Designing a minibinder against a SUKH-4 immunity protein

The site on this SUKH-4 immunity protein from Micromonospora poses a mixed chemical problem. Aromatic rings that favor burial lie among acidic side chains and polar loops that need partners if they are shielded from water. A binder has to accommodate both.

Target sequence: MSSLTKLDGWESLSPGLREQLASVDLPELLRLDEYDLFLLGPDLILRDGMLRFGYATDGLGGEFCLDLDTGAVLVIDETTAPTFVNSSLELFARSLHLVAGLAPAISGGDPDRWEDAKNEIRRVIEEWDAPAMIEENYWEFLSWEFAAGNYADQSDL

Starting binder, 87 residues: MVSEERIELLLELLRENLPGYEIIDAEAEGEKLAVYLEEEGDLFLIRFYVAKNGRIAFGVISRNNPEKAREIKAKLYDVRKKFKALN

The structures and binding outcomes described here all come from computer prediction, and none is measured. Each trial makes its replacements in the template, meaning the best design so far, and is compared with it. Target residues are labelled as such, and all others belong to the binder.

Trial 1. Let's talk about Gly59Thr + Arg63Met, which is predicted to hurt binding. On strand 4, Thr59 packs against target Ala148 and Gly149 and hydrogen-bonds to the latter's backbone, where glycine only grazed the surface. However, loop residue 63 loses its packing on target Leu157, and Arg47 lets go of target Ala147 and Ala148. These losses may outweigh the new contacts, and the starting design remains the template.

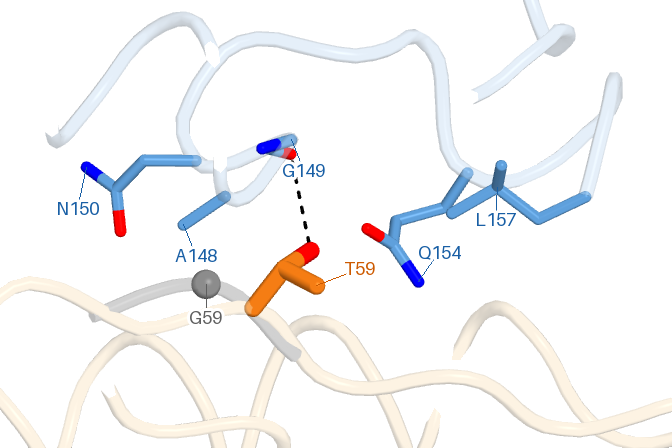
Gly59Thr near target Ala148, Gly149 and Asn150, with the old side chain in gray, the new one in orange and target residues in blue. Here and below, any dashes link polar atoms that lie close in one sampled model; some don't hold up in repeat predictions, and the text doesn't count them.

Trial 2. The predicted binding call for Arg47Ala + Phe58Leu is a loss. From strand 3, Arg47 packs on target Trp114 and Ala148 and hydrogen-bonds to the backbone of target Ala147. Alanine is too short to do this. Position 58, on strand 4, makes only glancing contact either way, so losing the arginine is the more visible explanation, though both replacements could matter.

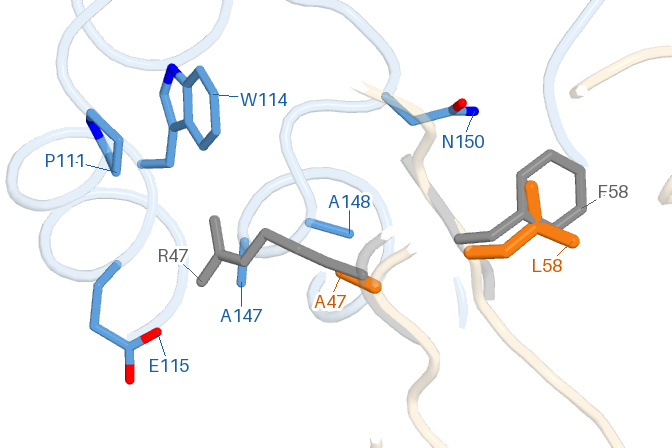
Arg47Ala + Phe58Leu near target Trp114, Ala147, Ala148 and Asn150.

Trial 3. Introduced into this binder, Tyr49Met + Lys73Leu is a large predicted setback. In the template, Tyr49 on strand 3 rests against target Trp144, Ala147 and Ala148, while Lys73 on helix 2 hydrogen-bonds to target Tyr35 and the backbone of target Asn150. Methionine lacks the flat ring, and leucine cannot donate side-chain hydrogen bonds. The model finds no reliable placement for this variant, and either replacement could be responsible.

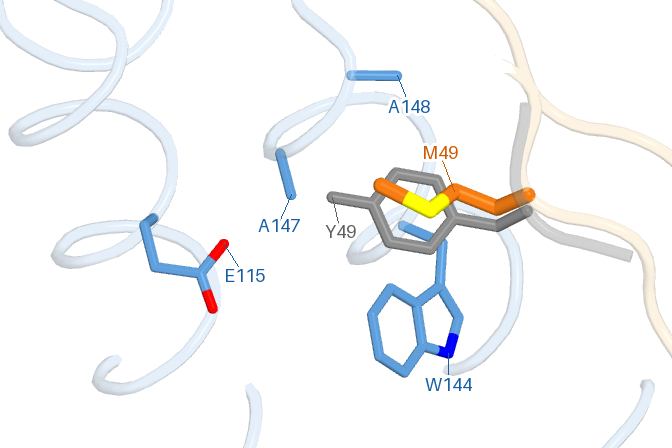
Tyr49Met near target Trp144, Ala147 and Ala148.

Trial 4. Consider Tyr49Phe + Lys52Arg, which leaves predicted binding about the same. Phe49 still packs on target Trp144, though no longer on the neighboring alanines. Loop residue 52 keeps its hydrogen bond to target Glu135, made through a backbone that lysine and arginine share. Keeping the ring and the charge seems sufficient here, but the template is unchanged.

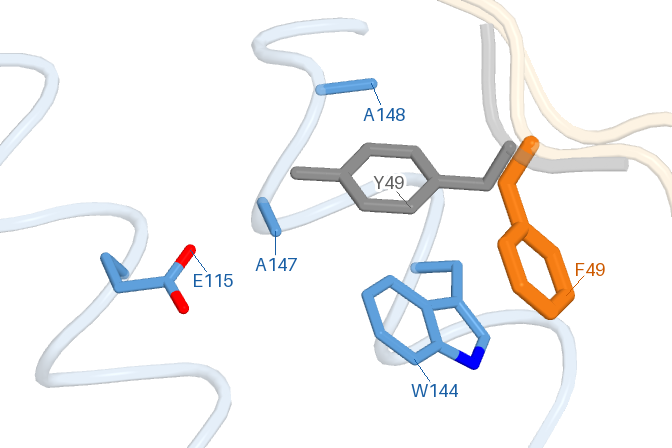
Tyr49Phe near target Trp144, Ala147 and Ala148.

Trial 5. For Ile56Phe + Arg80Asn, the predicted call is a loss. Arg80 on helix 2 packs on target Phe141 and forms a salt bridge with target Glu145, using both its long stem and its charged tip. The short, neutral asparagine holds neither contact. Phe56 on strand 4 only brushes the target, as isoleucine did, and probably offers little compensation.

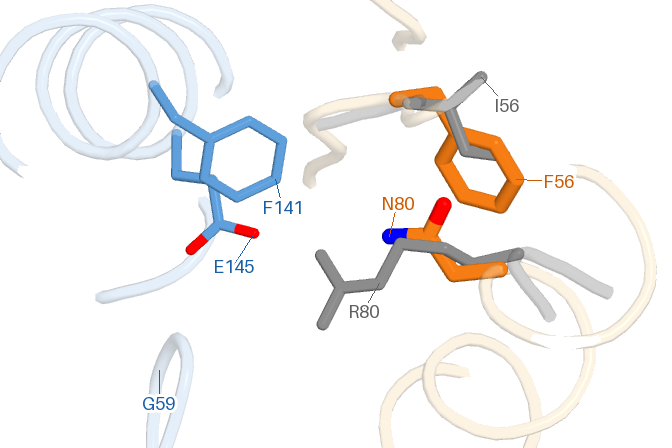
Ile56Phe + Arg80Asn near target Phe141 and Glu145.

Trial 6. In this binder, Arg47Gly + Tyr77Arg is a predicted setback. Like alanine, Gly47 gives up target Trp114 and Ala147. On helix 2, Tyr77 lightly touched target Asn150, whereas Arg77 forms a salt bridge with target Asp58. The binder shifts and picks up contacts with target Thr83, Asn150 and Ser155, but these apparently do not make up for what is lost.

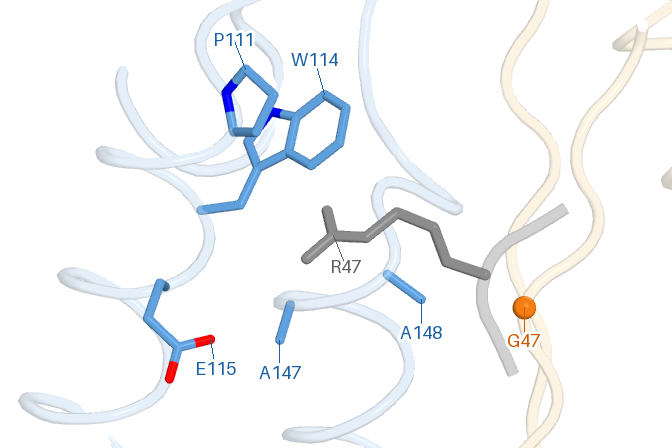
Arg47Gly near target Trp114, Ala147 and Ala148.

Trial 7. Take Arg47Glu + Phe58Asn, which is predicted to hurt binding severely. No dependable bound structure emerges, so any explanation rests on the template. Glutamate would remove arginine's contacts and put negative charge near target Glu115. Asparagine swaps a large hydrophobic ring for a small polar group, which might unsettle strand 4. The two effects cannot be separated.

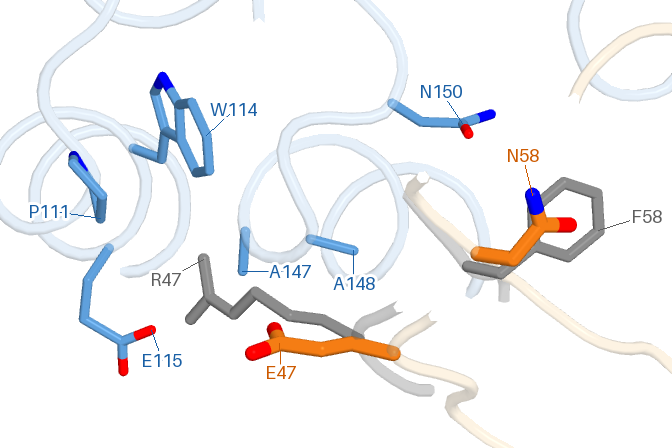
Arg47Glu + Phe58Asn near target Trp114, Glu115, Ala148 and Asn150.

Trial 8. The computed call for Lys73Thr + Arg80Val is a large loss. Both replacements put short, branched side chains on helix 2, where long, positive ones reached target Tyr35, Asn150, Phe141 and Glu145. The model cannot place the binder with confidence. Lost reach is a plausible cause, and both threonine and valine are also poor helix formers.

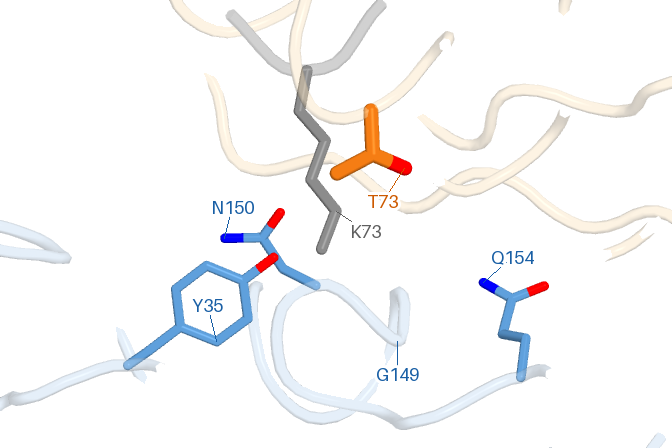
Lys73Thr near target Tyr35, Asn150 and Gln154.

Trial 9. Introduced together, Glu31Gln + Arg70Lys is a predicted improvement. Loop residue Glu31 only skimmed target Trp144, while Gln31 hydrogen-bonds to target Glu135, plausibly because an amide can donate to a carboxylate that glutamate would repel. On helix 2, Lys70 retains arginine's salt bridge with target Glu34 and adds packing on target Gln154. Lys32 also settles onto target Trp144. Neither replacement can take sole credit, and both enter the template.

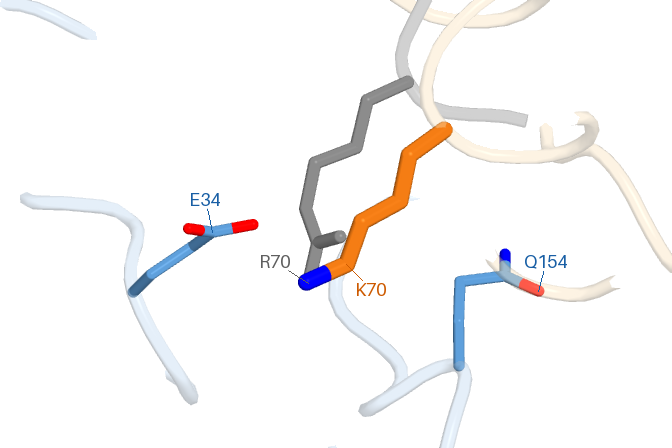
Arg70Lys near target Glu34 and Gln154.

Trial 10. Now for Tyr49Phe + Lys52Glu, which is expected to hurt binding. In this template, target Glu135 receives a hydrogen bond from Tyr49 and a salt bridge from Lys52. Phenylalanine removes the hydroxyl, and glutamate puts like charges together, although its backbone still bonds to that target residue. Lys32 also leaves target Trp144. Charge reversal is a likely contributor, but it is not tested alone.

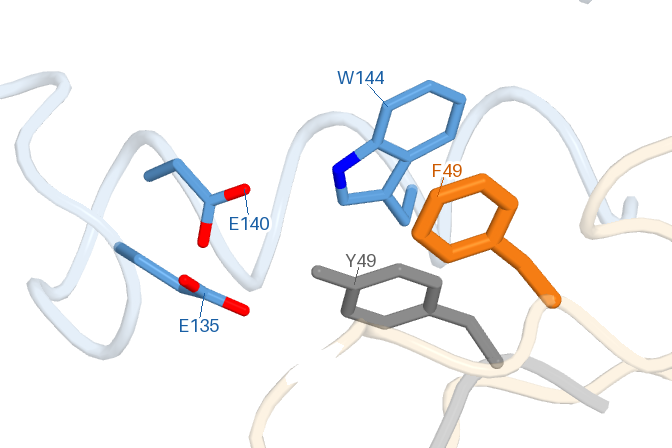
Tyr49Phe near target Glu135, Glu140 and Trp144.

Trial 11. The modelled call for Tyr49Phe + Phe58Leu is a loss. Phe49 keeps target Trp144 but again gives up the hydrogen bond to target Glu135. Leu58, like phenylalanine, has little direct contact, yet Lys73 stops packing on target Asn150. The ring at 58 may help position its neighbors, although the missing hydroxyl could also contribute.

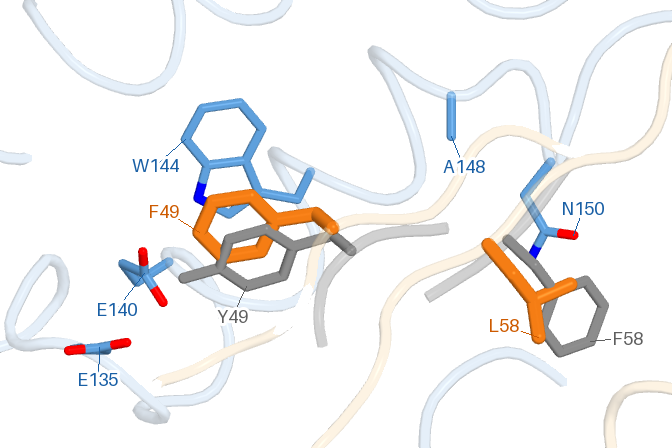
Tyr49Phe + Phe58Leu near target Glu135, Trp144, Ala148 and Asn150.

Trial 12. Placed in the template, Tyr49Phe + Ile61Leu is a predicted improvement. Phe49 behaves as before, while Leu61 on strand 4 extends isoleucine's packing on target Trp114 to include target Pro111. Ala51 now meets target Phe141, and Phe58 and Gly59 form backbone-to-backbone hydrogen bonds with target Asn150 and Ala148, respectively. Leucine branches farther from the backbone, which may let the strand seat better. Since earlier pairs containing Phe49 bring no gain, Leu61 is the likelier cause, though it is not isolated. Both are carried forward.

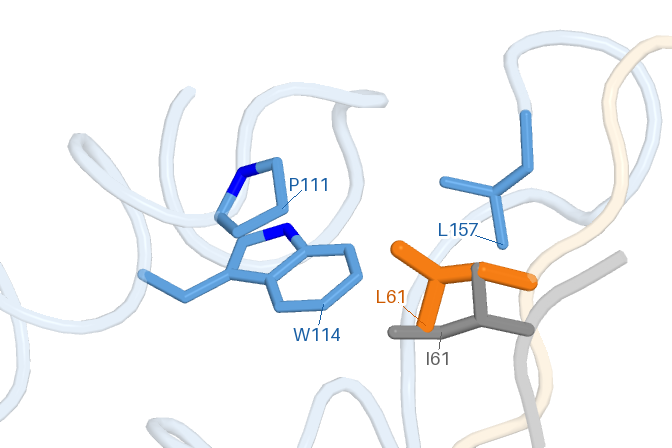
Ile61Leu near target Pro111, Trp114 and Leu157.

Trial 13. Let's look at Ala51Lys + Lys73Thr, which is predicted to hurt binding badly and yields no trustworthy complex. Ala51 on strand 3 sits against target Phe141, where lysine may be too bulky. Lys73 now bonds to target Tyr35 and the backbones of target Asn150 and Ala152, a span threonine is unlikely to cover. Each variant lacking Lys73 has lost heavily, though always with a second replacement present.

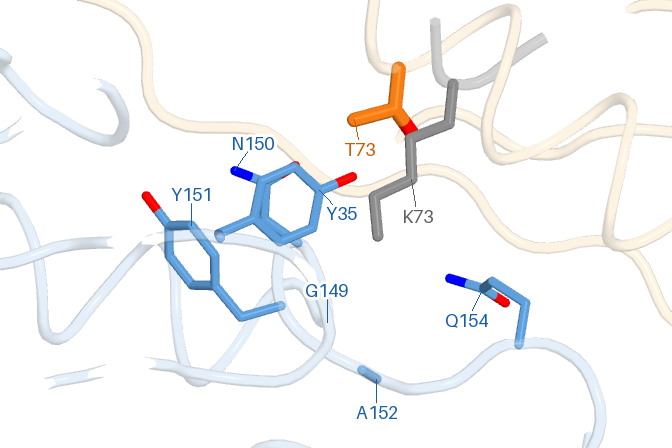
Lys73Thr near target Tyr35, Asn150 and Ala152.

Trial 14. The predicted call for Phe58Leu + Tyr77Lys is a loss. Phe58, through its backbone, and Tyr77 both hydrogen-bond to target Asn150 in the template. Leu58 merely grazes it, and Lys77 finds no lasting partner. The Gly59 backbone bond and Ala51 packing also disappear. Leucine has the same backbone groups as phenylalanine, so any effect on these bonds presumably comes through the strand's position.

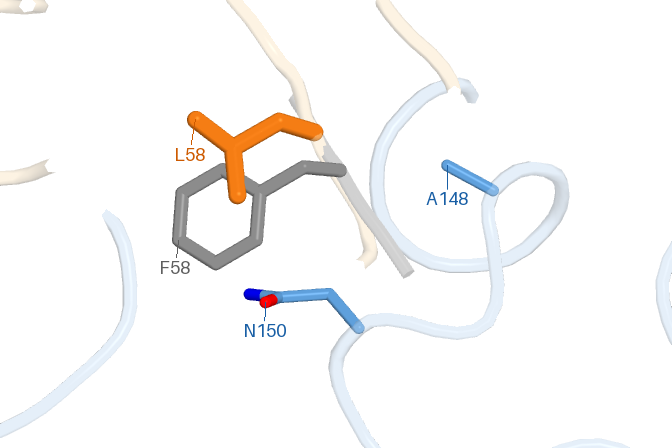
Phe58Leu near target Ala148 and Asn150.

Trial 15. In this binder, Phe58Leu + Arg63Lys is a large predicted setback. Lys63 packs on target Leu157, which arginine now only brushes. However, the backbone bonds from positions 58 and 59 are lost again, along with Ala51 on target Phe141. This suggests a less well seated strand, but the contacts do not explain why the drop is so much larger.

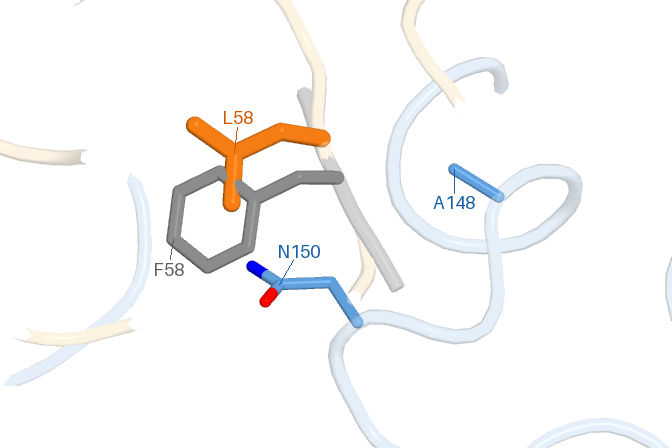
Phe58Leu near target Ala148 and Asn150.

Trial 16. Consider Lys32Leu + Tyr77Lys, which is expected to hurt binding. On strand 2, Leu32 packs on target Trp144 as lysine did. Lys77 trades tyrosine's hydrogen bond to target Asn150 for packing on target Tyr35 and a salt bridge with target Asp58. Meanwhile, Lys73 loses its bond to target Tyr35 and pairs with target Asp33. The new charge pairs may be worth less than the hydrogen bonds they displace, though Leu32 could share the blame.

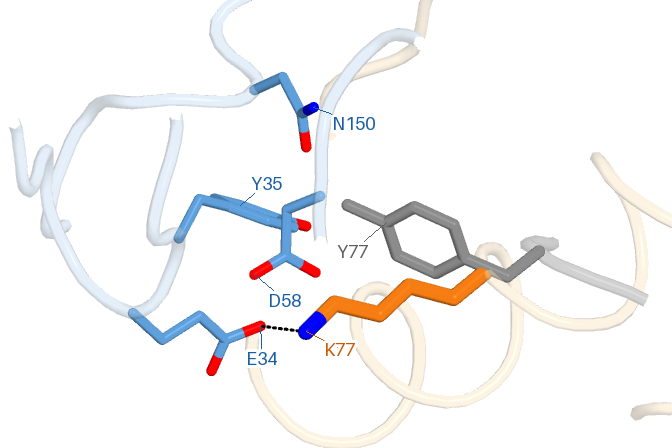
Tyr77Lys near target Tyr35, Asp58 and Asn150.

Trial 17. The computed call for Phe58Leu + Lys82Ile is a loss. Position 82 on helix 2 has no stable target contact with either side chain. Leu58 again loses the backbone bonding to target Asn150, Ala51 leaves target Phe141, and Lys52 loses its salt bridge with target Glu135. A new bridge from Lys32 to target Glu115 seems not to compensate. Suspicion falls on Leu58, although Ile82 might act through the binder's fold.

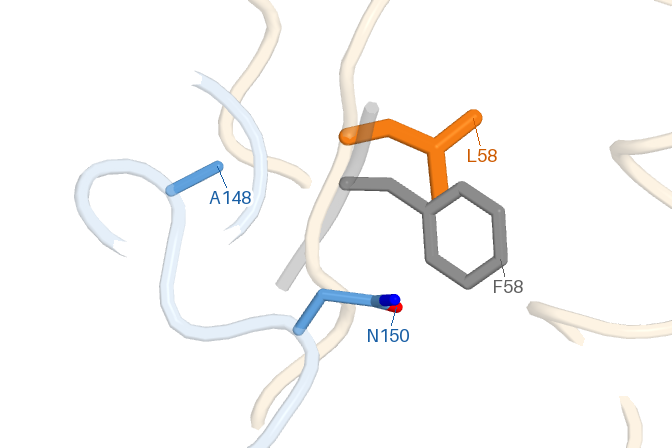
Phe58Leu near target Ala148 and Asn150.

Trial 18. Introduced into this binder, Lys32Asn + Arg55Ala is a large predicted setback. Asn32 scarcely reaches target Trp144, and Ala55 on strand 4 keeps arginine's contact with target Phe141 but loses target Leu60. Ala51 packing and the backbone-to-backbone bonds from Phe58 and Gly59 go too. The long stems of lysine and arginine may provide packing that steadies the wider interface.

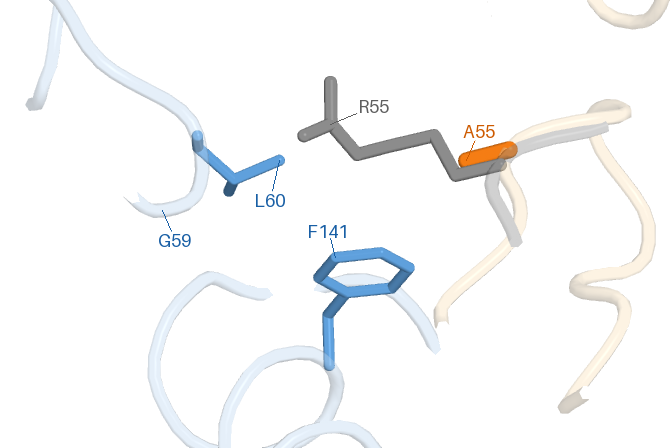
Arg55Ala near target Leu60 and Phe141.

The best design overall comes from trial 12 and carries Glu31Gln + Tyr49Phe + Ile61Leu + Arg70Lys. It is predicted to bind far better than the starting design, and its interface is modelled with confidence.

Final sequence: MVSEERIELLLELLRENLPGYEIIDAEAEGQKLAVYLEEEGDLFLIRFFVAKNGRIAFGVLSRNNPEKAKEIKAKLYDVRKKFKALN

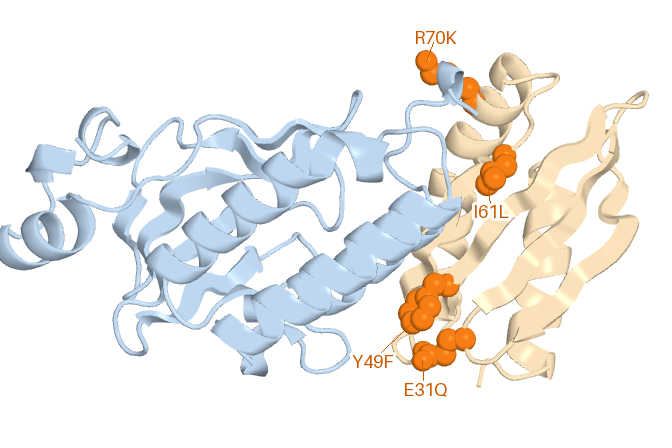
The whole final complex, with the target in pale blue, the binder in pale orange and side chains that differ from the start as orange spheres.

What does this target want from a binder? With the caution that replacements are only tested in pairs, the predictions favor covering its aromatic residues. Arg47 and Leu61 pack on target Trp114, Lys32 and an aromatic ring at 49 on target Trp144, and Arg55 with the small Ala51 and Ala57 on target Phe141. They also favor keeping Phe58 and Gly59, whose backbones pair with target Asn150 and Ala148.

Around this packing, the predictions favor long, positive side chains, with Lys52 facing target Glu135, Arg80 facing target Glu145, Lys70 on target Gln154, and Lys73 bonding to target Tyr35 and the nearby loop backbone. Tyr77 supports target Asn150, and neutral Gln31 accompanies a predicted gain. The changes to avoid, on this evidence, are shortening the side chains at 47, 55, 73 or 80, placing acids at 47 or 52, enlarging Ala51, and removing the rings at 49, 58 or 77, even when a new salt bridge appears in exchange.